User: The target is a bacterial MEKHLA domain-containing protein.

Target sequence: MISPWKQERIIIHTQRLLRSYQHWTGEILLNFNDTPEEVAEILFYSPFVLVSHGIEPDPIFNYGNQKALKMWELTWEELTQMPSRKTAEPMVQEERDRLLAETTAKGFVKNYQGVRISSSGKRFLIQDVLIWNVLDEQEQYCGQAAVYSKYMYI

Starting minibinder sequence: MTIEESFEKAVELFNEYLRLKKRGELTLEIAQRLKEDAERYEFELREYFRENGLDKELLEFLADNYYNIIKLIERGMAEIREEERRRQ

Backbone model:
Amino acid sequence: MISPWKQERIIIHTQRLLRSYQHWTGEILLNFNDTPEEVAEILFYSPFVLVSHGIEPDPIFNYGNQKALKMWELTWEELTQMPSRKTAEPMVQEERDRLLAETTAKGFVKNYQGVRISSSGKRFLIQDVLIWNVLDEQEQYCGQAAVYSKYMYI
Amino acid sequence: MTIEESFEKAVELFNEYLRLKKRGELTLEIAQRLKEDAERYEFELREYFRENGLDKELLEFLADNYYNIIKLIERGMAEIREEERRRQ
Repeated sequence: MISPWKQERIIIHTQRLLRSYQHWTGEILLNFNDTPEEVAEILFYSPFVLVSHGIEPDPIFNYGNQKALKMWELTWEELTQMPSRKTAEPMVQEERDRLLAETTAKGFVKNYQGVRISSSGKRFLIQDVLIWNVLDEQEQYCGQAAVYSKYMYI
Repeated sequence: MTIEESFEKAVELFNEYLRLKKRGELTLEIAQRLKEDAERYEFELREYFRENGLDKELLEFLADNYYNIIKLIERGMAEIREEERRRQ
């Protein structure tokens, strides 16, 4: 798919991502206000990396902007069929518990870092990651998203 | 320009463009200057990688930010020109 951000469901999801970000953090991720399609395009081509997954027991990615697709070396179709756990080194239980506790209590966590693995096996440390709970139009939990602009290959 | 500086400058340009556009402060002259800044930063990044013999794949990944920012600015310039045409 050449322009996934043109799909109505992705345009709606983009609004969910941005609204939920502001809801939890009080900050605006993308300071741009135009048509929903233009906002979706701007988010897709942004210089930061953004991904989200749904609510499945083994959550599957449901969004990745162009930067994310390039970092993980995946097509949109490949990413949106992939469990998010396959892109990450295992997290020790204490860190997983902390992440869960903070997102449950606050709806988001800042300053997360971790190691991610591209489809070709390249390892990179992501830093200053913000993770937030995604809410639908009825403010119901529908997944989790992460955004960052700092990383290094290791 | 270091790798960290490349990230910072790309995000700064992106945010500055969006802020100006949202406030109605983006003119063709300002947009042209932002585009030239992006072009200069990309050149500096490529020179830094060449001078230090750094990984070409990483260079293209980082430089892609400037390509996308330039395309965004060019779209904004086209919108400004079209809007001015309608007023005439």

All structures and binding outcomes discussed here come from computation rather than measurement. What does N15F do in the first trial?

Reply: N15F greatly improves predicted binding and becomes the running best. Asn15, in the binder's first helix, has no stable contact with the target, whereas Phe15 rests against the target's loop residue Phe48. Burying these aromatic surfaces together probably explains the gain.

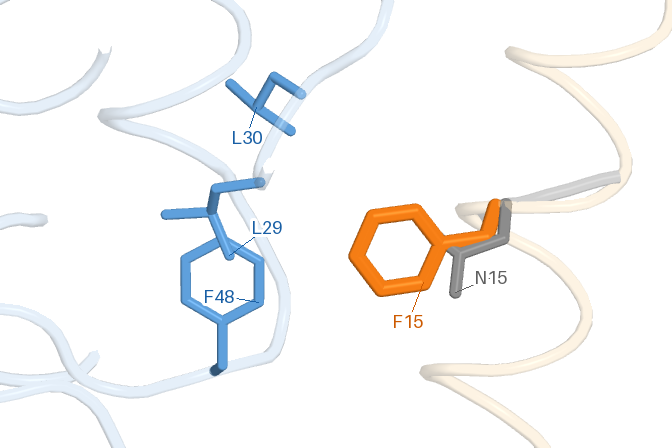
N15F near target Leu29, Leu30 and Phe48, with the old side chain gray, the new one orange and target residues blue. These views use one predicted model apiece and draw its polar contacts as dashes; a bond that most other predictions lack is treated as absent in the text.

User: What about D55E?

Reply: D55E is far inferior by the score and is dropped. Neither Asp nor Glu at this binder loop position touches the target consistently. Elsewhere, binder Lys22 loses its hydrogen bond to target Asn31, but the contacts do not readily explain so large a decline.

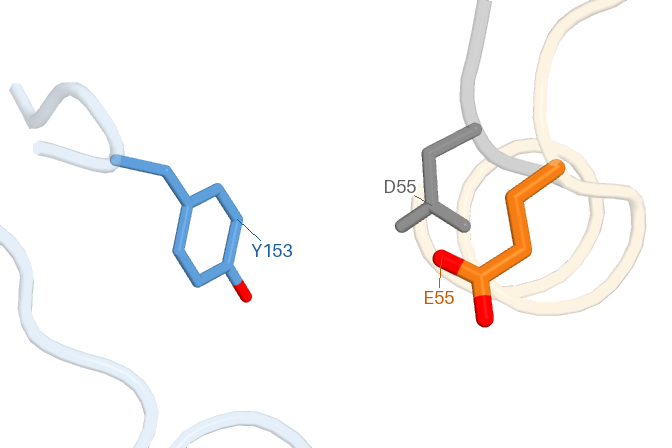
D55E, shown with target Tyr153.

User: How does N68R fare?

Reply: N68R reduces predicted binding, so Asn stays. In the binder's third helix, Asn68 lies against target Tyr45 and hydrogen-bonds to target Gln66. Arg keeps the tyrosine contact but loses the bond, perhaps because its polar end reaches too far.

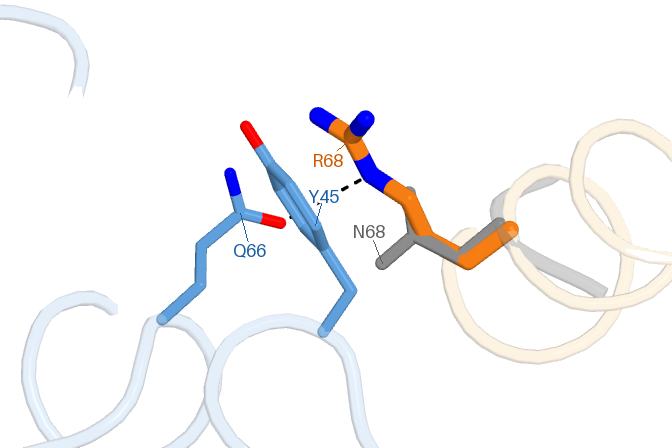
N68R beside target Tyr45 and Gln66.

User: And N68S, at the same position?

Reply: N68S is computed to be strongly unfavorable and is discarded. The binder cannot be placed reliably, so there are no new contacts to interpret. Ser may be too short to reach target Tyr45 and Gln66 as Asn does.

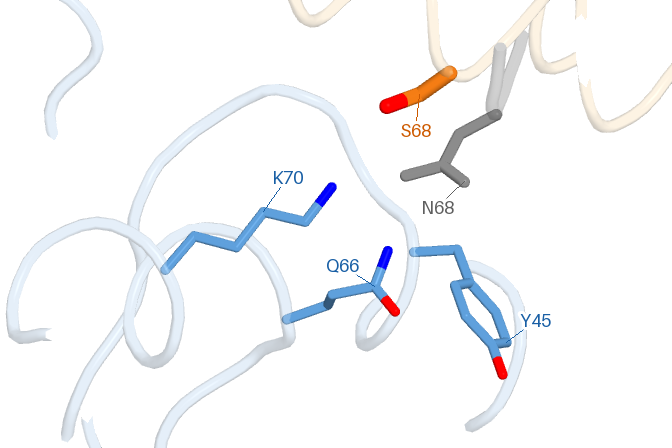
N68S with target Tyr45, Gln66 and Lys70.

User: What happens with F7I?

Reply: F7I is far superior by the score and becomes the running best. Both side chains, early in the binder's first helix, touch target Ser149 and Tyr151, so the contacts leave the gain unexplained, though the smaller Ile may fit more comfortably. Binder Lys22 again loses its hydrogen bond to target Asn31, which suggests that this loss is not what hurts D55E.

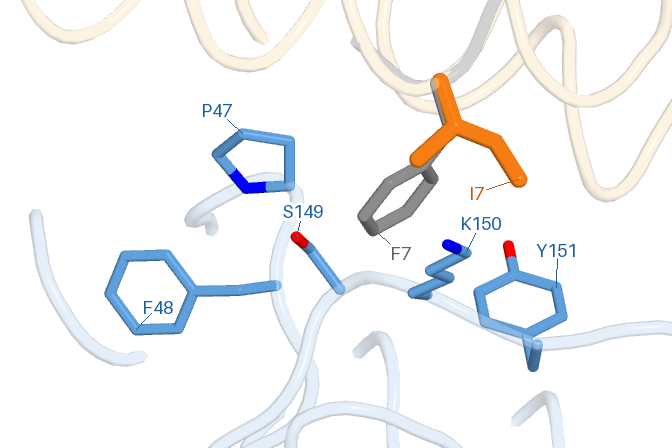
F7I among target Pro47, Phe48, Ser149, Lys150 and Tyr151.

User: The next trial is K22A/L62H/R75K/E79R. How does it compare?

Reply: Predicted binding is improved, and all four changes enter the running best. In the binder's third helix, Glu79 sits near the like-charged target Glu38, while Arg79 forms salt bridges with target Asp34 and Glu38. Binder His62 settles against target Tyr151, which Leu only grazes, and Lys75 preserves the salt bridge to target Glu41.

In the binder's first helix, Ala22 gives up most of the contact with target Asn31, Lys21 leaves target Phe32, and Phe15 picks up target Leu29. Turning repulsion into attraction at position 79 is a plausible benefit, but no change is isolated.

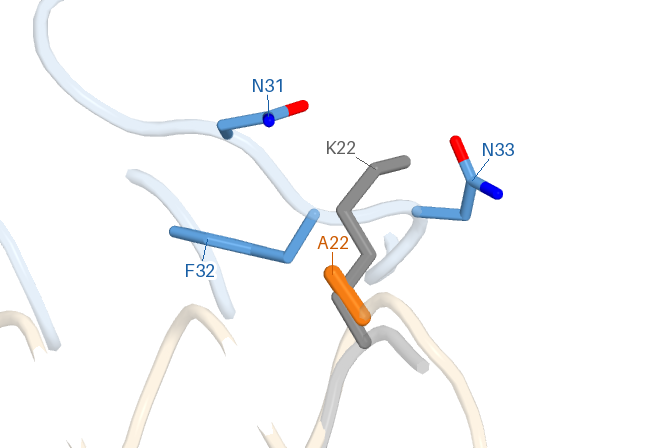
K22A next to target Asn31, Phe32 and Asn33.

User: What comes of V11I/K21R/N68M/K75R?

Reply: The combination is inferior by the score and is set aside. Binder Ile11 extends Val's contact with target Pro47 to Phe48 and Ser149. The binder's Arg21 and Arg75 keep the lysines' salt bridges to target Asp34 and Glu41, respectively. Binder Met68 still touches target Tyr45 but loses the hydrogen bond to Gln66. That echoes N68R and makes it a suspect, although the other changes could contribute.

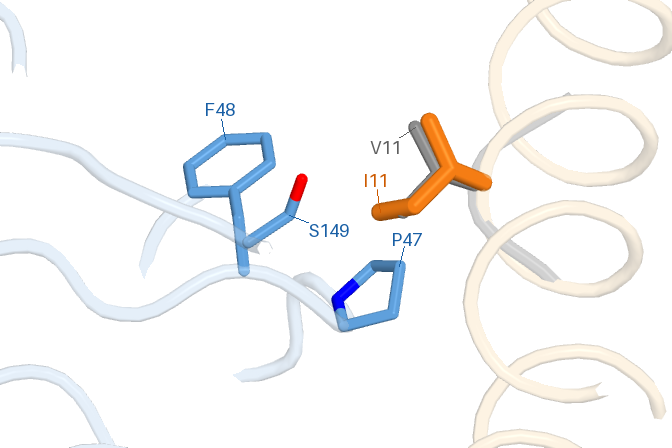
V11I with target Pro47, Phe48 and Ser149.

User: And E4K/A10M/V11Q/N65L?

Reply: Predicted binding is sharply reduced, no dependable pose emerges, and the set is dropped. In the running best, binder Glu4 has no lasting target contact, Ala10 just brushes target Pro47, and Val11 and Asn65 both lie against that proline. Asn65 also hydrogen-bonds to target Lys67, which a Leu side chain cannot do. Losing that bond, or adding bulk and polarity around the proline, could be responsible.

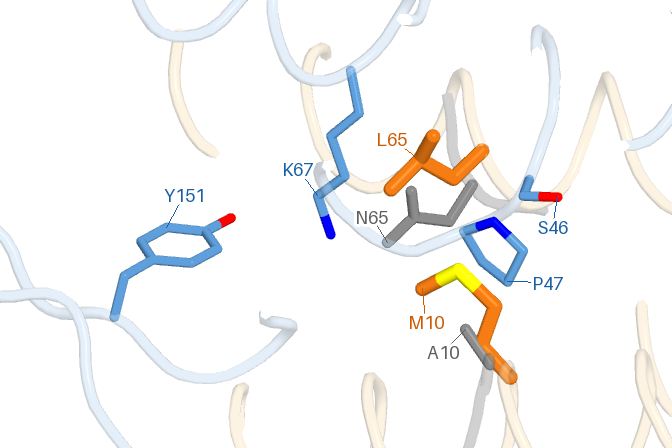
N65L and A10M around target Ser46, Pro47, Lys67 and Tyr151.

User: What does I7F do in the current background?

Reply: I7F is computed to be unfavorable, so Ile remains. Binder Phe7 touches target Pro47 as well as Ser149, but binder Phe14 loses target Phe48. The larger ring may disturb how the first helix sits. Both directions of this swap favor Ile, even though Phe reaches more of the target here.

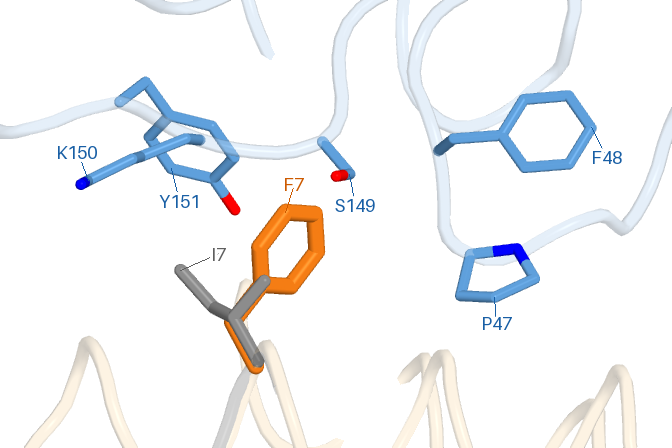
I7F amid target Pro47, Phe48, Ser149, Lys150 and Tyr151.

User: How about K21A?

Reply: With K21A, predicted binding is essentially unchanged, and the running best stands. Binder Lys21 forms a salt bridge with target Asp34, while Ala makes no persistent contact. That pair seems to add little, possibly because water competes well for such charges.

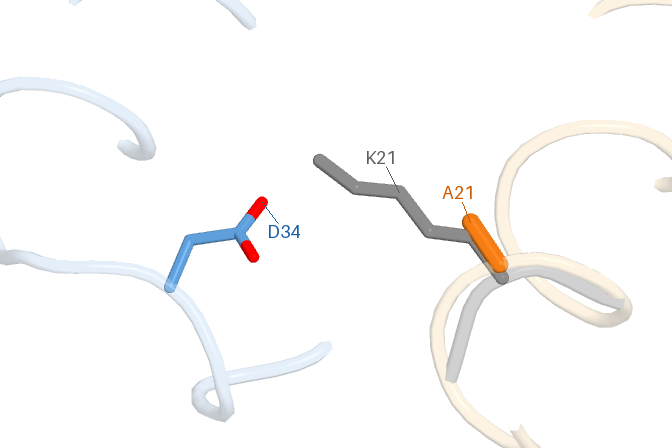
K21A opposite target Asp34.

User: What is the result for L58F?

Reply: L58F is about level by the score and is not adopted. In the binder's third helix, Phe58 keeps Leu's contact with target Tyr153 and also reaches Lys122, while binder Phe15 loses target Leu29. Either hydrophobic side chain appears to suit these target strands.

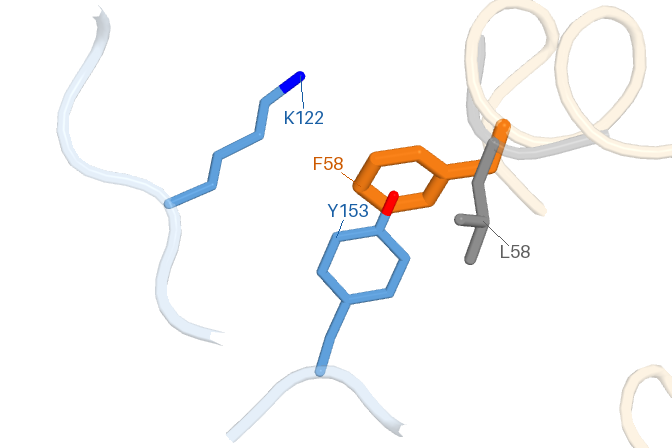
L58F with target Lys122 and Tyr153.

User: What about I7L/F14H/F61G/D64Y?

Reply: This set is far inferior by the score and is not kept. Binder Phe14 spans target Leu30, Ile42, Ser46, Pro47 and Phe48, whereas His retains only Ser46, now with a hydrogen bond, and Pro47. Binder Gly61 keeps the backbone hydrogen bond to target Lys67 but loses the ring's packing against Lys67, Lys70, Met71 and Tyr151. Binder Leu7 touches target Tyr151 instead of Ser149, and Tyr64 trades the salt bridge to target Lys70 for packing against Gln66 and Lys70.

Elsewhere, binder Asn68 gains a hydrogen bond to the backbone of target Tyr45, while binder Asn65 loses its bond to target Lys67 and Phe15 loses target Leu29. Lost aromatic packing is a likely cost, and Gly tends to destabilize helices, but the effects cannot be separated.

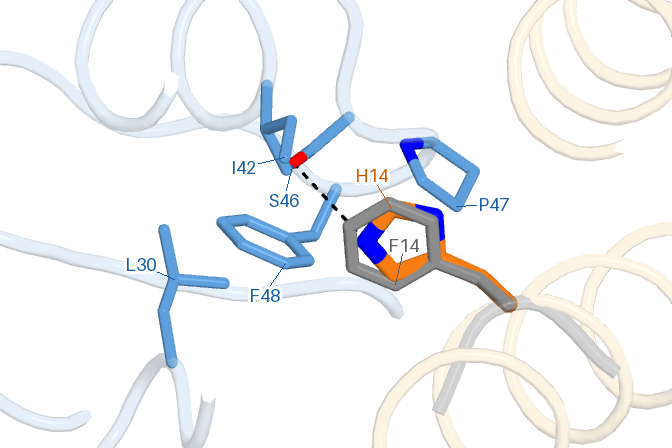
F14H facing target Leu30, Ile42, Ser46, Pro47 and Phe48.

User: How does F14M/L58V/D64E/R79H turn out?

Reply: It reduces predicted binding and is dropped. Binder Met14 loses target Leu30 and Ile42, Val58 no longer reaches target Tyr153, and His79 lacks the salt bridges to target Asp34 and Glu38. Binder Glu64 keeps the bridge to target Lys70 and also lies along it. Binder Ala10 gains target Pro47, while Phe15 loses target Leu29. Several losses may be adding up.

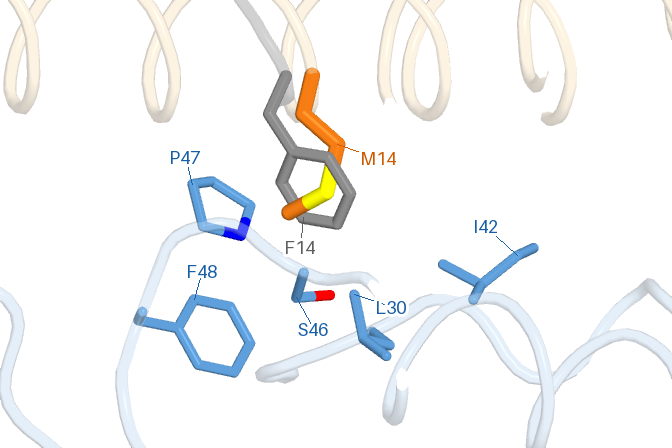
F14M with target Leu30, Ile42, Ser46, Pro47 and Phe48.

User: And L18E?

Reply: L18E is computed to be roughly neutral, and Leu stays. Glu18, in the binder's first helix, still touches target Ile42, presumably through its methylene groups. It also brings a negative charge near target Asp34, with no evident penalty.

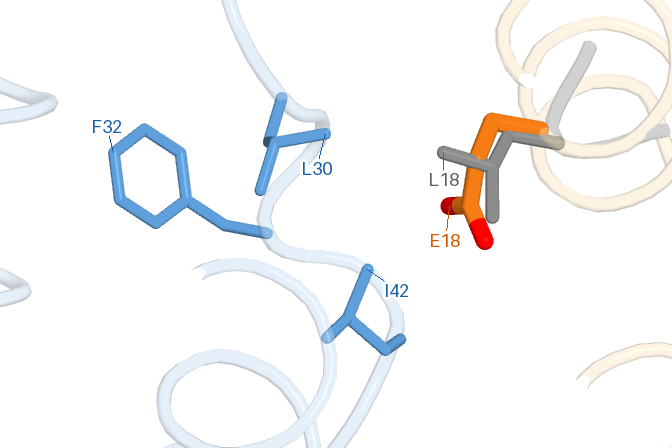
L18E near target Leu30, Phe32 and Ile42.

User: What does D64E do alone?

Reply: D64E leaves predicted binding about the same and is not carried forward. Binder Glu64 retains the salt bridge to target Lys70, packs against it and adds a hydrogen bond to target Gln66. The longer chain's flexibility may offset these additions. This change alone is therefore unlikely to explain the decline with F14M/L58V/D64E/R79H.

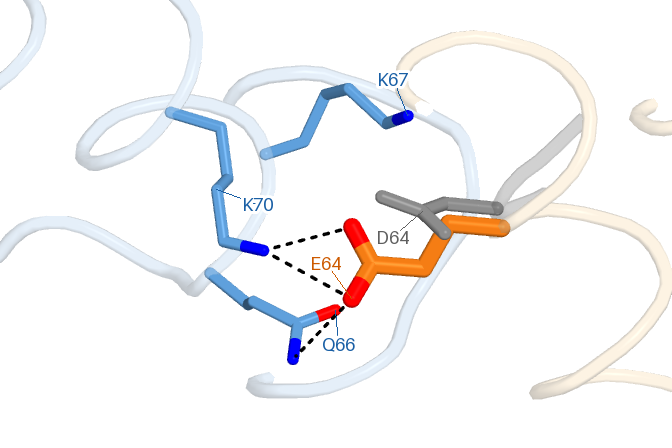
D64E beside target Gln66, Lys67 and Lys70.

User: And D64L?

Reply: D64L is also comparable by the score, so Asp remains. Binder Leu64 replaces the salt bridge with packing against target Gln66 and Lys70, and binder Asn68 gains a hydrogen bond to the backbone of target Tyr45. Lysine has a hydrocarbon stem as well as a charged tip, which may explain why either chemistry serves.

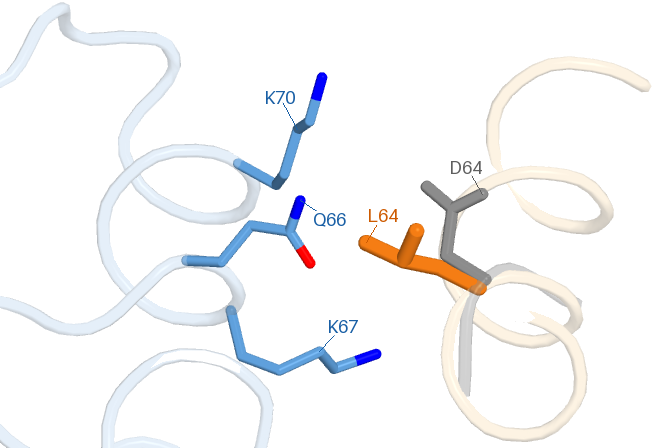
D64L with target Gln66, Lys67 and Lys70.

User: What happens with F14V?

Reply: Predicted binding is practically unchanged by F14V, and the running best holds. Binder Val14 keeps only target Pro47, and Phe15 loses target Leu29 and Phe48. However, the binder's Phe15 and Leu18 now touch target Leu30, and its Ala10 meets target Pro47. These neighbors may compensate, so lost packing at position 14 is not necessarily what hurts the earlier combinations.

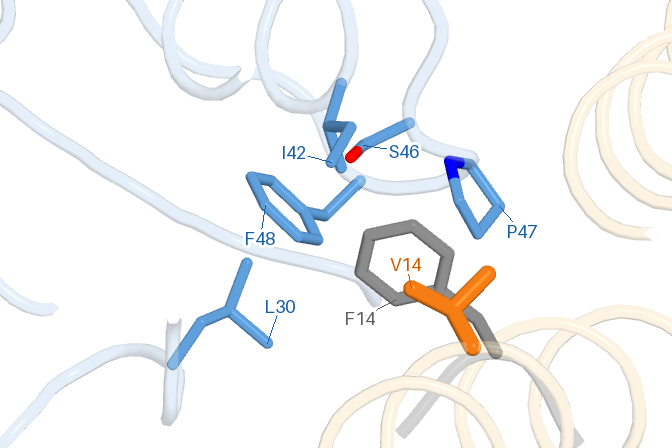
F14V facing target Leu30, Ile42, Ser46, Pro47 and Phe48.

User: How does V11I/F14Y/L18A/R79Q compare?

Reply: The set is computed to be about neutral and is not adopted. Binder Ile11 stays on target Pro47, while Tyr14 keeps Phe's contacts and adds a hydrogen bond to the backbone of target Ile42. Binder Ala18 loses Ile42 and only skims target Leu30. Binder Gln79 exchanges the salt bridges for a hydrogen bond to target Glu38.

Elsewhere, binder Lys21 packs against target Asp34 and pairs with Glu38, binder Asp64 packs against target Lys70, and binder Ile7 loses target Ser149. Gains and losses may cancel, with Lys21 partly standing in for Arg79.

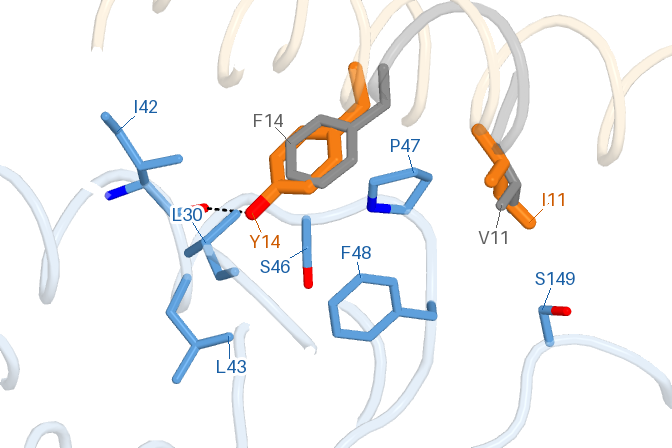
F14Y and V11I with target Leu30, Ile42, Leu43, Ser46, Pro47, Phe48 and Ser149.

User: Which design is best overall, and what does this target want from a binder?

Reply: The best carries F7I/N15F/K22A/L62H/R75K/E79R. It is far superior to the start by the score, and its interface is predicted with confidence.

Final sequence: MTIEESIEKAVELFFEYLRLKARGELTLEIAQRLKEDAERYEFELREYFRENGLDKELLEFHADNYYNIIKLIEKGMARIREEERRRQ

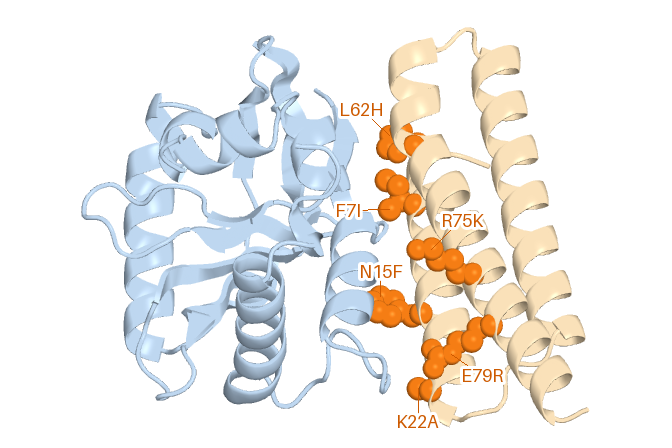
The final complex, with the target pale blue, the binder pale orange and side chains that differ from the start as orange spheres.

The predictions favor a hydrophobic face on the binder's first helix, covering the target around Pro47 and Phe48. The clearest gains come from aromatic Phe15, against target Leu29 and Phe48, and compact Ile7, against target Ser149.

On the third helix, they favor the short amide of Asn68, which meets target Tyr45 and Gln66. The best design also has Asn65 bonded to target Lys67, Phe61 among target Lys67, Lys70, Met71 and Tyr151, and His62 on Tyr151, though none is changed alone. Binder position 58 accepts Leu or Phe against target Tyr153. Positive side chains at binder positions 75 and 79 complement target Asp34, Glu38 and Glu41, but their individual worth is uncertain. Binder positions 14, 18, 21 and 64 tolerate the single changes tried.

The predictions argue against Phe at binder position 7, Arg or Ser at 68, and Glu in place of the loop's Asp55. They also counsel caution with combinations that remove Phe61 or Asn65.